Biochemist: The target is a bacterial clan AA aspartic protease: MGLIYADIELANAKNGSLKSMVVKALVDTGAMTLCIPEHIAIQLQLQEIDKREVTAADERRHVVPYVGPVQIKFANRTCFTGALVIGESVLLGAVPMEDMDLVISPSGQTVTVNPKSPNIPSVVVK

The starting binder is a nanobody: DVQLVESGGGLVQPGGSLRLSCAASESFFVFNTMAWYRQGPGEQRELVAVITFQGTPQYADSVKGRFTISRDNAKNMVYLLMSNLRPEDTAVYYCNRLDGGPWGQGTQVTVSS

The two are predicted to dock like this:
Amino acid sequence: MGLIYADIELANAKNGSLKSMVVKALVDTGAMTLCIPEHIAIQLQLQEIDKREVTAADERRHVVPYVGPVQIKFANRTCFTGALVIGESVLLGAVPMEDMDLVISPSGQTVTVNPKSPNIPSVVVK
Amino acid sequence: DVQLVESGGGLVQPGGSLRLSCAASESFFVFNTMAWYRQGPGEQRELVAVITFQGTPQYADSVKGRFTISRDNAKNMVYLLMSNLRPEDTAVYYCNRLDGGPWGQGTQVTVSS
Repeated sequence: MGLIYADIELANAKNGSLKSMVVKALVDTGAMTLCIPEHIAIQLQLQEIDKREVTAADERRHVVPYVGPVQIKFANRTCFTGALVIGESVLLGAVPMEDMDLVISPSGQTVTVNPKSPNIPSVVVK
Repeated sequence: DVQLVESGGGLVQPGGSLRLSCAASESFFVFNTMAWYRQGPGEQRELVAVITFQGTPQYADSVKGRFTISRDNAKNMVYLLMSNLRPEDTAVYYCNRLDGGPWGQGTQVTVSS
């Protein structure tokens, strides 16, 4: 399989008593944010905190729920983010990847923590 | 209710090219990661390529550099441009969402001299 996935743990950051979920997320470096299907948002009891207008590649516009706060864990990394409720797959976008300082391995087969900074995420402040 | 129609298959010589098309209903297509799968004789269906709703493609190792997936969200179409075809690419090709749904009839690709 040549697809790039990450096994990530998702939790409702406002309710630590809820059971987290480990999900297989497709890495989508062309997207900015975490995207989750509706059934995951429901299972984690994530609250709609805003709406977002998303534009598909054909410039059609849709309004979708923006839910959160979501805690993401991967290896020794954690971040908090909102998520778009859209589609049928979990997509891991560029923002949480950068926040947790995750990289695609040199072989292009897996996601790892940045090996040049394995203990602490290294992020760019712009 | 048929939500997917694959087309564009045929008989082609090794080294040749084909372009497959998949027409999907809007509700099946919009905001979903779309994929091409294939099933050779006596084999299980295997994933070939995916493309996210934002247009980011990924490929199985066996087809990298030879196949190109694309989508036209205005027409609800997914395409697979296959180049430098090999006999091992002989299969029925199916399109679907990455995480499943009803299967279409597929389109046969046969690579033979």

How does it sit on the protease?

Structural biologist: All structures and binding effects here are computed; none of these nanobodies has been made or assayed. Numbering is sequential, not by an antibody scheme. In CDR2, Phe53 rests against target Cys35, Ile86 and Leu91, while Gln58 lies by the target's N-terminus. In CDR1, Phe31 covers target Val54, His62 and Ile86, and in CDR3, Arg97 forms a salt bridge with target Glu88.

Biochemist: What does Phe31Leu + Gln54Arg do?

Structural biologist: It replaces that CDR1 ring and a glutamine touching target Ala31. The mutant outperforms the start in silico and becomes the baseline. Leu31 keeps only target His62, while Arg54 hydrogen-bonds to the backbone of target Gly30. That bond may help, but neither substitution is isolated.

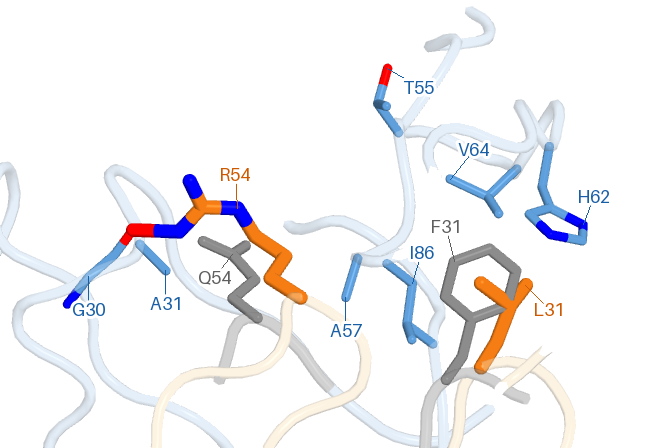
Phe31Leu + Gln54Arg near target Gly30, Ala31 and His62, with old side chains gray, new ones orange and target residues blue. The close-ups each come from a single predicted structure, whose polar contacts are dashed; the discussion ignores those that don't recur across predictions.

Biochemist: And Leu31Tyr + Thr56Tyr?

Structural biologist: Leu31 leans on target His62, and Thr56 grazes target Asp28 and Gly30. The pair is predicted to be damaging. Tyr31 contacts target Ala56 and Ile86 and hydrogen-bonds to His62, and Tyr56 meets target Gly30. However, binder Asn73 and Leu98 lose contacts, so accommodating two rings may cost fit elsewhere.

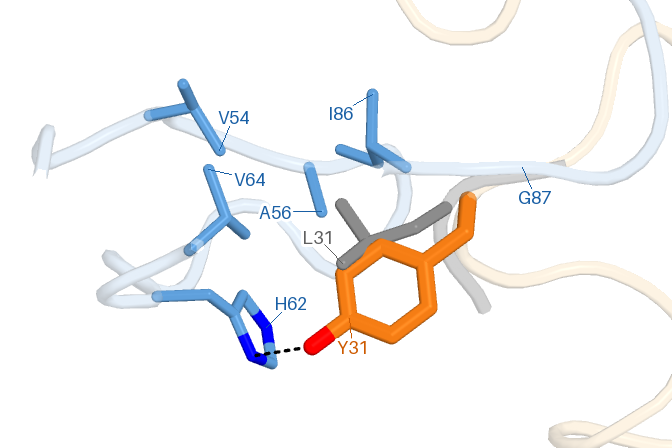
Leu31Tyr beside target Ala56, His62 and Ile86.

Biochemist: What about Arg54Gln + Gly100Ala?

Structural biologist: Arg54 bonds to target Gly30, while Gly100 has no lasting partner. This mutant is more likely to bind, by the model, and becomes the baseline. Gln54 returns to target Ala31, Ala100 touches target Glu88, and binder Gln58 settles against target Met1, Gly2 and Leu3. The added packing plausibly explains the gain.

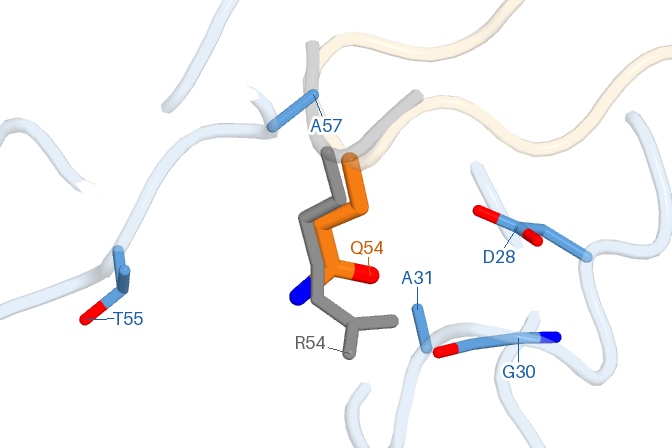
Arg54Gln near target Gly30 and Ala31.

Biochemist: How does Asn32Leu + Tyr59Ile fare?

Structural biologist: Asn32 skims target Gly87 and Glu88, and Tyr59 pairs backbone to backbone with target Met1 and Leu3. The mutant underperforms in silico. Leu32 rests on target Gly87, but Ile59 keeps only the Met1 bond, and binder Gln58 loses its bond to target Ile4. A looser hold on the N-terminal segment may be responsible.

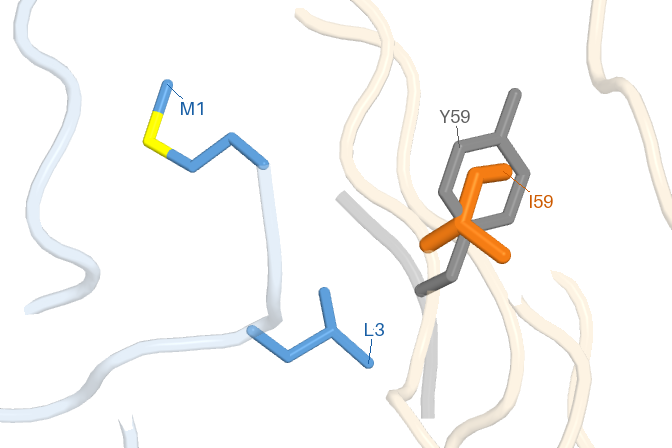
Tyr59Ile alongside target Met1 and Leu3.

Biochemist: And Arg97Lys + Ala100Gly, in CDR3?

Structural biologist: Both existing residues contact target Glu88. The change is predicted to be tolerated, with no real gain, so the baseline stays. Gly100 loses its contact, but Lys97 preserves the salt bridge, suggesting that either positive side chain serves there.

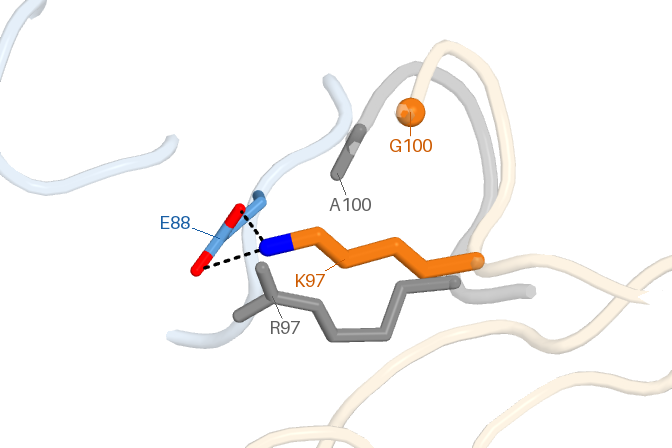
Arg97Lys + Ala100Gly around target Glu88.

Biochemist: What happens with Thr52Asp + Gln58Leu?

Structural biologist: Thr52 touches target Asp28. Gln58 lies against target Met1, Gly2, Leu3 and Leu26 and bonds to the backbone of Ile4 and Val27. The pair is predicted to stabilize the complex and is carried forward. Leu58 covers target Leu26 and Asp28, and binder Leu31, Gln54 and Arg71 gain contacts. Asp52 sits close to target Asp28, where like charges should repel, so better nonpolar packing may be outweighing an electrostatic cost.

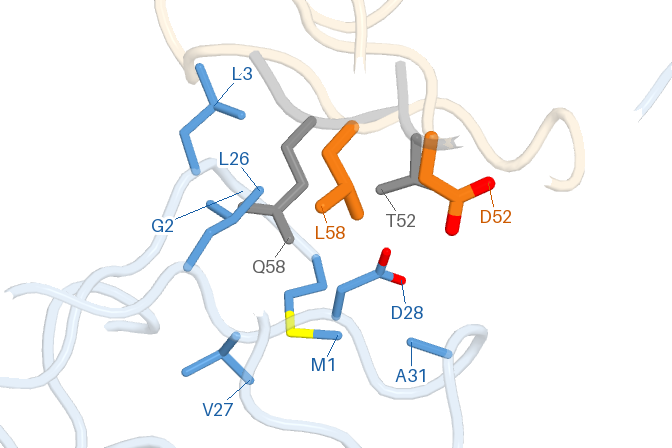
Thr52Asp + Gln58Leu near target Leu3, Leu26 and Asp28.

Biochemist: What of Leu58Gln + Leu98Tyr?

Structural biologist: Both leucines touch target Leu26, with Leu58 also on target Asp28 and Leu98 on target Ser89. By the model, this mutant is far less likely to bind. Gln58 reaches target Met1 and the Val27 backbone, and Tyr98 adds target Tyr5, but binder Phe53 loses target Leu91. The new contacts apparently cannot replace the disturbed hydrophobic packing.

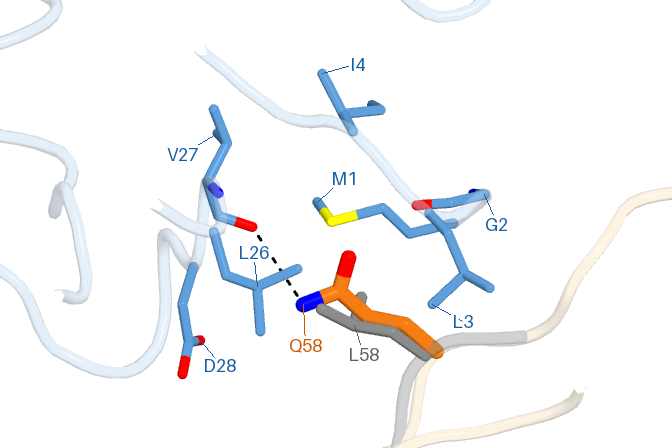
Leu58Gln among target Met1, Leu26, Val27 and Asp28.

Biochemist: And Leu58Gln + Asp99Asn?

Structural biologist: Leu58 again starts on target Leu26 and Asp28, while Asp99 brushes target Tyr5, Glu88 and Ser89. This pair is predicted to destabilize the complex. Gln58 bonds to target Val27, Asn99 only grazes target Tyr5, and binder Phe53 again leaves Leu91. Two setbacks sharing Leu58Gln suggest that leucine suits this baseline better.

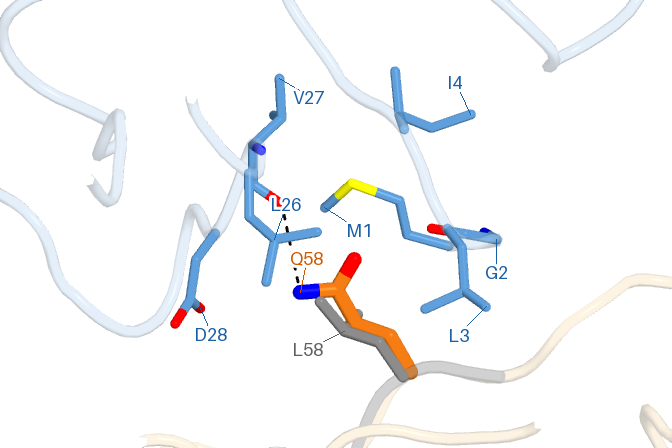
Leu58Gln facing target Leu26, Val27 and Asp28.

Biochemist: How about Leu58Tyr + Tyr59Val?

Structural biologist: Leu58 has those same partners, and Tyr59 makes a backbone bond with target Leu3. The mutant performs about level in silico, leaving the baseline unchanged. Tyr58 spreads over the target's first three residues and hydrogen-bonds to its Asp28 and Thr29 backbone. Val59 pairs with target Met1 and Leu3. An aromatic ring seems a workable alternative at binder position 58.

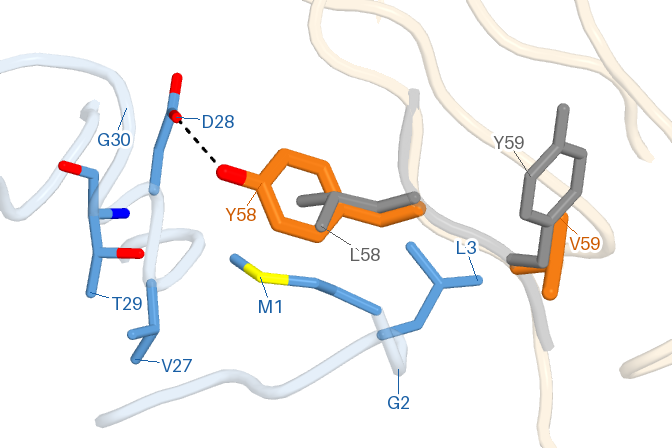
Leu58Tyr + Tyr59Val with target Met1, Leu3, Asp28 and Thr29.

Biochemist: What comes of Gly55Ser + Tyr59Arg?

Structural biologist: Gly55 lightly touches target Ala57, and Tyr59 bonds to target Leu3. The combination is predicted to be severely damaging. Both new residues keep those interactions, so the contacts do not explain it. Perhaps the loop needs glycine's backbone freedom, though the substitutions are not separated here.

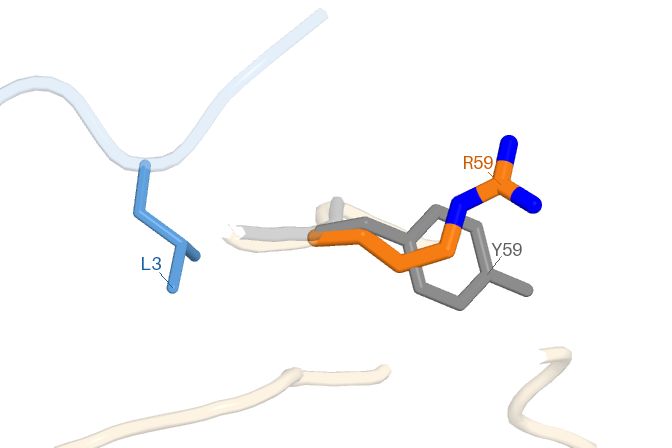
Tyr59Arg next to target Leu3.

Biochemist: And Tyr59Gly + Leu98Ser?

Structural biologist: Tyr59 holds the backbone of target Leu3, and Leu98 lies on target Leu26 and Ser89. The mutant underperforms badly in silico. Gly59 loses the backbone bond, and Ser98 finds no stable partner. Glycine may make the strand too flexible, while serine is probably too small and polar to replace leucine.

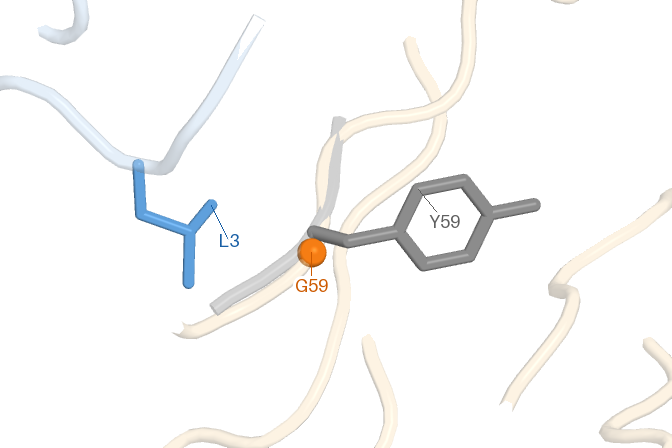
Tyr59Gly beside target Leu3.

Biochemist: What does Thr33Met + Phe53Val do?

Structural biologist: Thr33 just reaches target Leu91, while Phe53 contacts target Ile86 and Leu91 and pairs with the Ala57 backbone. The change is predicted to destabilize the complex greatly. Met33 meets target Leu26 and Leu91, and Val53 touches target Ala56 and Ile86, keeping the backbone bond. Valine may underfill the ring's space, and methionine may displace binder Leu98, which loses Leu26.

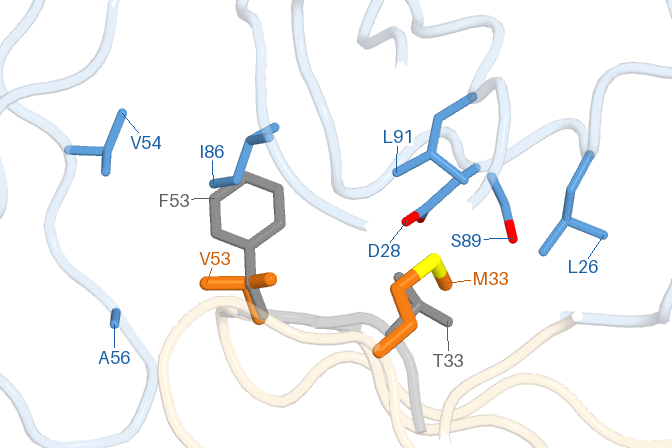
Thr33Met + Phe53Val among target Leu26, Ala56, Ile86 and Leu91.

Biochemist: How does Asn32Met + Asp99Gly compare?

Structural biologist: Asn32 bonds to the backbone of target Glu88, and Asp99 has only glancing contacts. These substitutions are predicted to be tolerated, but bring no gain and are not kept. Met32 rests on target Gly87, and Gly99 skims target Glu88. Neither original side chain appears essential.

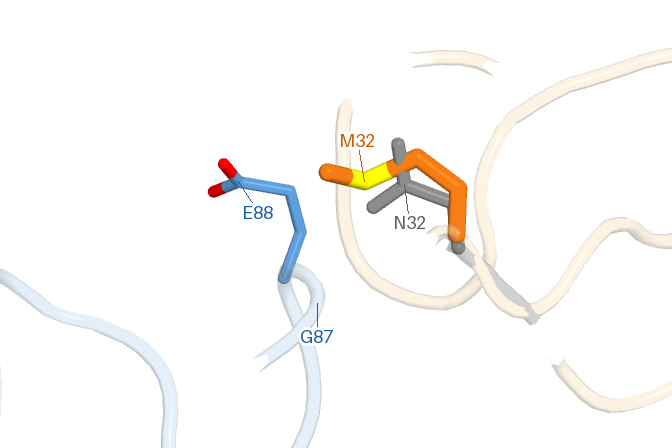
Asn32Met by target Gly87 and Glu88.

Biochemist: And Leu31Arg + Tyr59Arg?

Structural biologist: Leu31 sits against target His62 and Ile86, and Tyr59 pairs with target Leu3. The mutant is much less likely to bind, by the model. It cannot be placed reliably, so its contacts are unknown. A charge on the largely nonpolar patch beneath Leu31 is one possible cause.

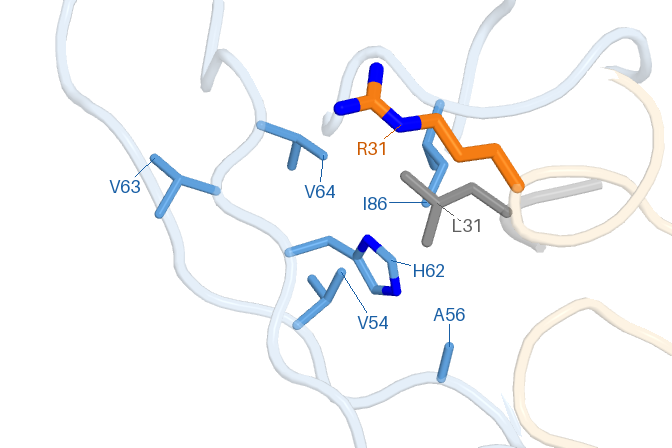
Leu31Arg with target Val54, His62 and Ile86.

Biochemist: What about Tyr59Lys + Asp99Leu?

Structural biologist: Tyr59 has its bond to target Leu3, and Asp99 brushes target Tyr5, Glu88 and Ser89. This pair is predicted to be highly damaging. No dependable arrangement of the complex emerges, and the old contacts offer no clear explanation.

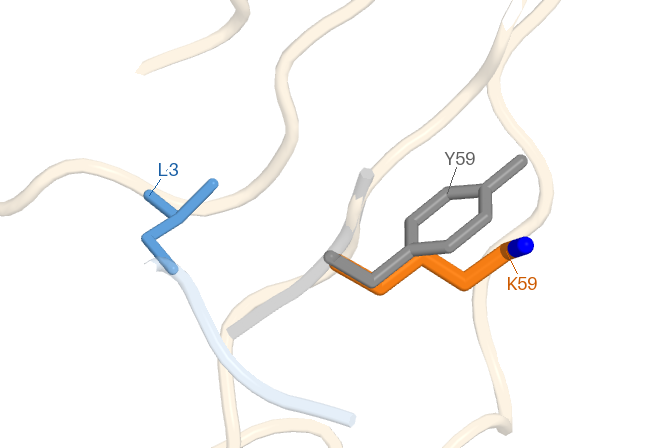
Tyr59Lys with target Leu3.

Biochemist: And Thr33Asn + Tyr59Arg?

Structural biologist: Thr33 grazes target Leu91, and Tyr59 bonds to target Leu3. The pair is predicted to be advantageous and becomes the baseline. Asn33 lightly touches target Ser89 and Leu91, Arg59 makes backbone bonds with both target Met1 and Leu3, and binder Val50 gains target Leu26, although some packing is lost elsewhere. The extra backbone pairing may help, but Arg59 also appears in two poor mutants, so any benefit seems to depend on context.

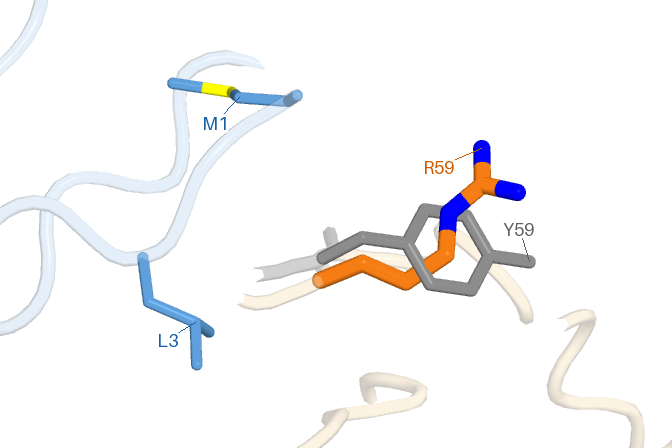
Tyr59Arg alongside target Met1 and Leu3.

Biochemist: What follows from Asn33Val + Val50Asp?

Structural biologist: Asn33 lies at the edge of target Ser89 and Leu91, while Val50 nestles against target Leu3 and Leu26. In silico, the mutant underperforms by a wide margin, and its placement is uncertain. Burying a carboxylate against two leucines is the likeliest problem, though Val33 may contribute.

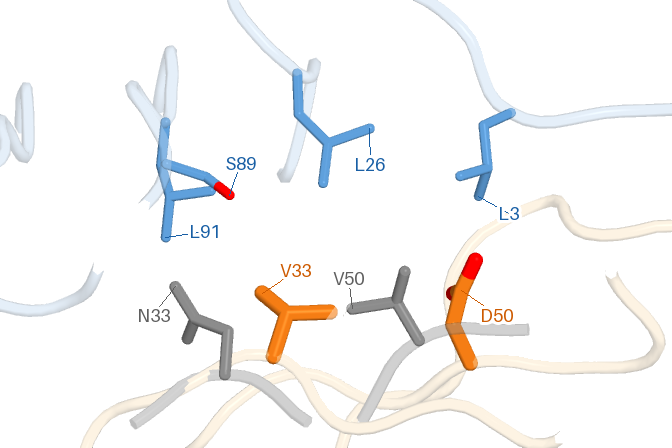
Asn33Val + Val50Asp with target Leu3, Leu26, Ser89 and Leu91.

Biochemist: How about Phe53Gly + Arg59Gly?

Structural biologist: Phe53 covers target Val54 and Ile86 and bonds to the Ala57 backbone, while Arg59 pairs with target Met1 and Leu3. By the model, binding becomes far less likely, with no trustworthy structure to inspect. The glycines probably remove a hydrophobic anchor and loosen both backbone pairings.

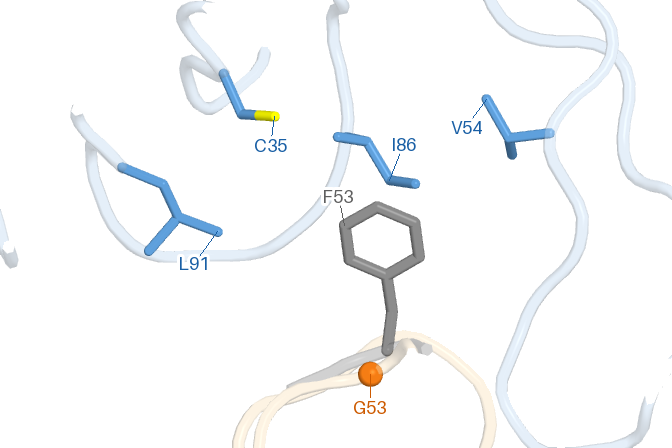
Phe53Gly with target Cys35, Val54, Ile86 and Leu91.

Biochemist: And Asn33Tyr + Thr56Asp?

Structural biologist: Both existing contacts are faint, Asn33 with target Ser89 and Leu91, and Thr56 with target Asp28 and Gly30. The pair is predicted to destabilize the complex strongly. Tyr33 presses on target Leu26, Asp28 and Leu91 and hydrogen-bonds to Asp28, while Asp56 has no lasting partner. The nanobody shifts, and its Val30, Val50 and Gln54 lose contacts. The ring may act as a wedge, and target Asp28 may repel Asp56.

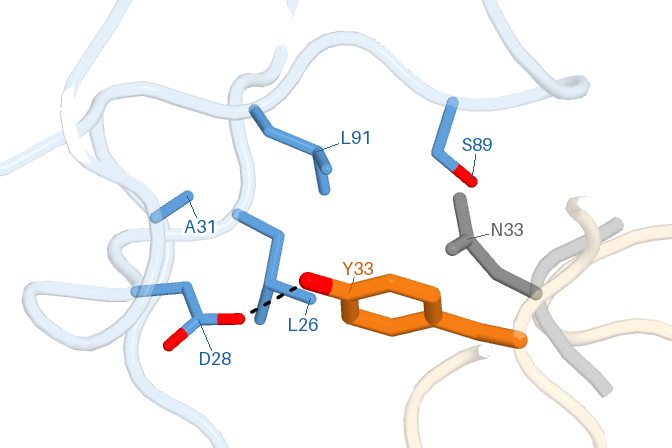
Asn33Tyr among target Leu26, Asp28 and Leu91.

Biochemist: Which design comes out best overall?

Structural biologist: The one carrying Phe31Leu + Thr33Asn + Thr52Asp + Gln58Leu + Tyr59Arg + Gly100Ala. It far outperforms the start in silico, and its interface is predicted with confidence.

Its sequence is: DVQLVESGGGLVQPGGSLRLSCAASESFFVLNNMAWYRQGPGEQRELVAVIDFQGTPLRADSVKGRFTISRDNAKNMVYLLMSNLRPEDTAVYYCNRLDAGPWGQGTQVTVSS

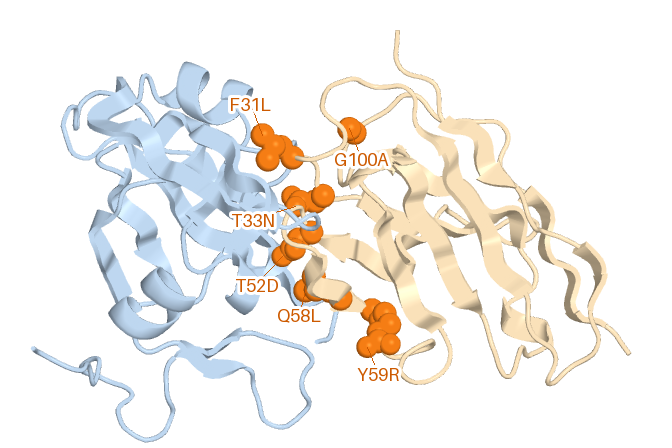
The whole final complex, with the target pale blue, the binder pale orange and side chains that differ from the start as orange spheres.

Biochemist: So what does this target want from a binder?

Structural biologist: The predictions favor nonpolar cover for two patches. Binder Leu31 and the Phe53 ring cover target Val54, His62 and Ile86, while binder Leu47, Val50 and Leu58 cover the target's N-terminal segment and its surface around Leu26 and Asp28. Tyrosine also serves at position 58. Backbone hydrogen bonds tie binder position 53 to target Ala57, and position 59, which can be tyrosine, valine or arginine in a suitable context, to target Met1 and Leu3. In CDR3, they favor a positive charge at 97 facing target Glu88, and leucine at 98.

They disfavor mutants with charge at binder positions 31 or 50, bulk at 33, a small residue at 53, glycine at 59, or replacements for Gly55 and Thr56. Each of these lessons is inferred from paired substitutions. Throughout, a side chain's new contacts seem to count for little if they disturb the packing around it.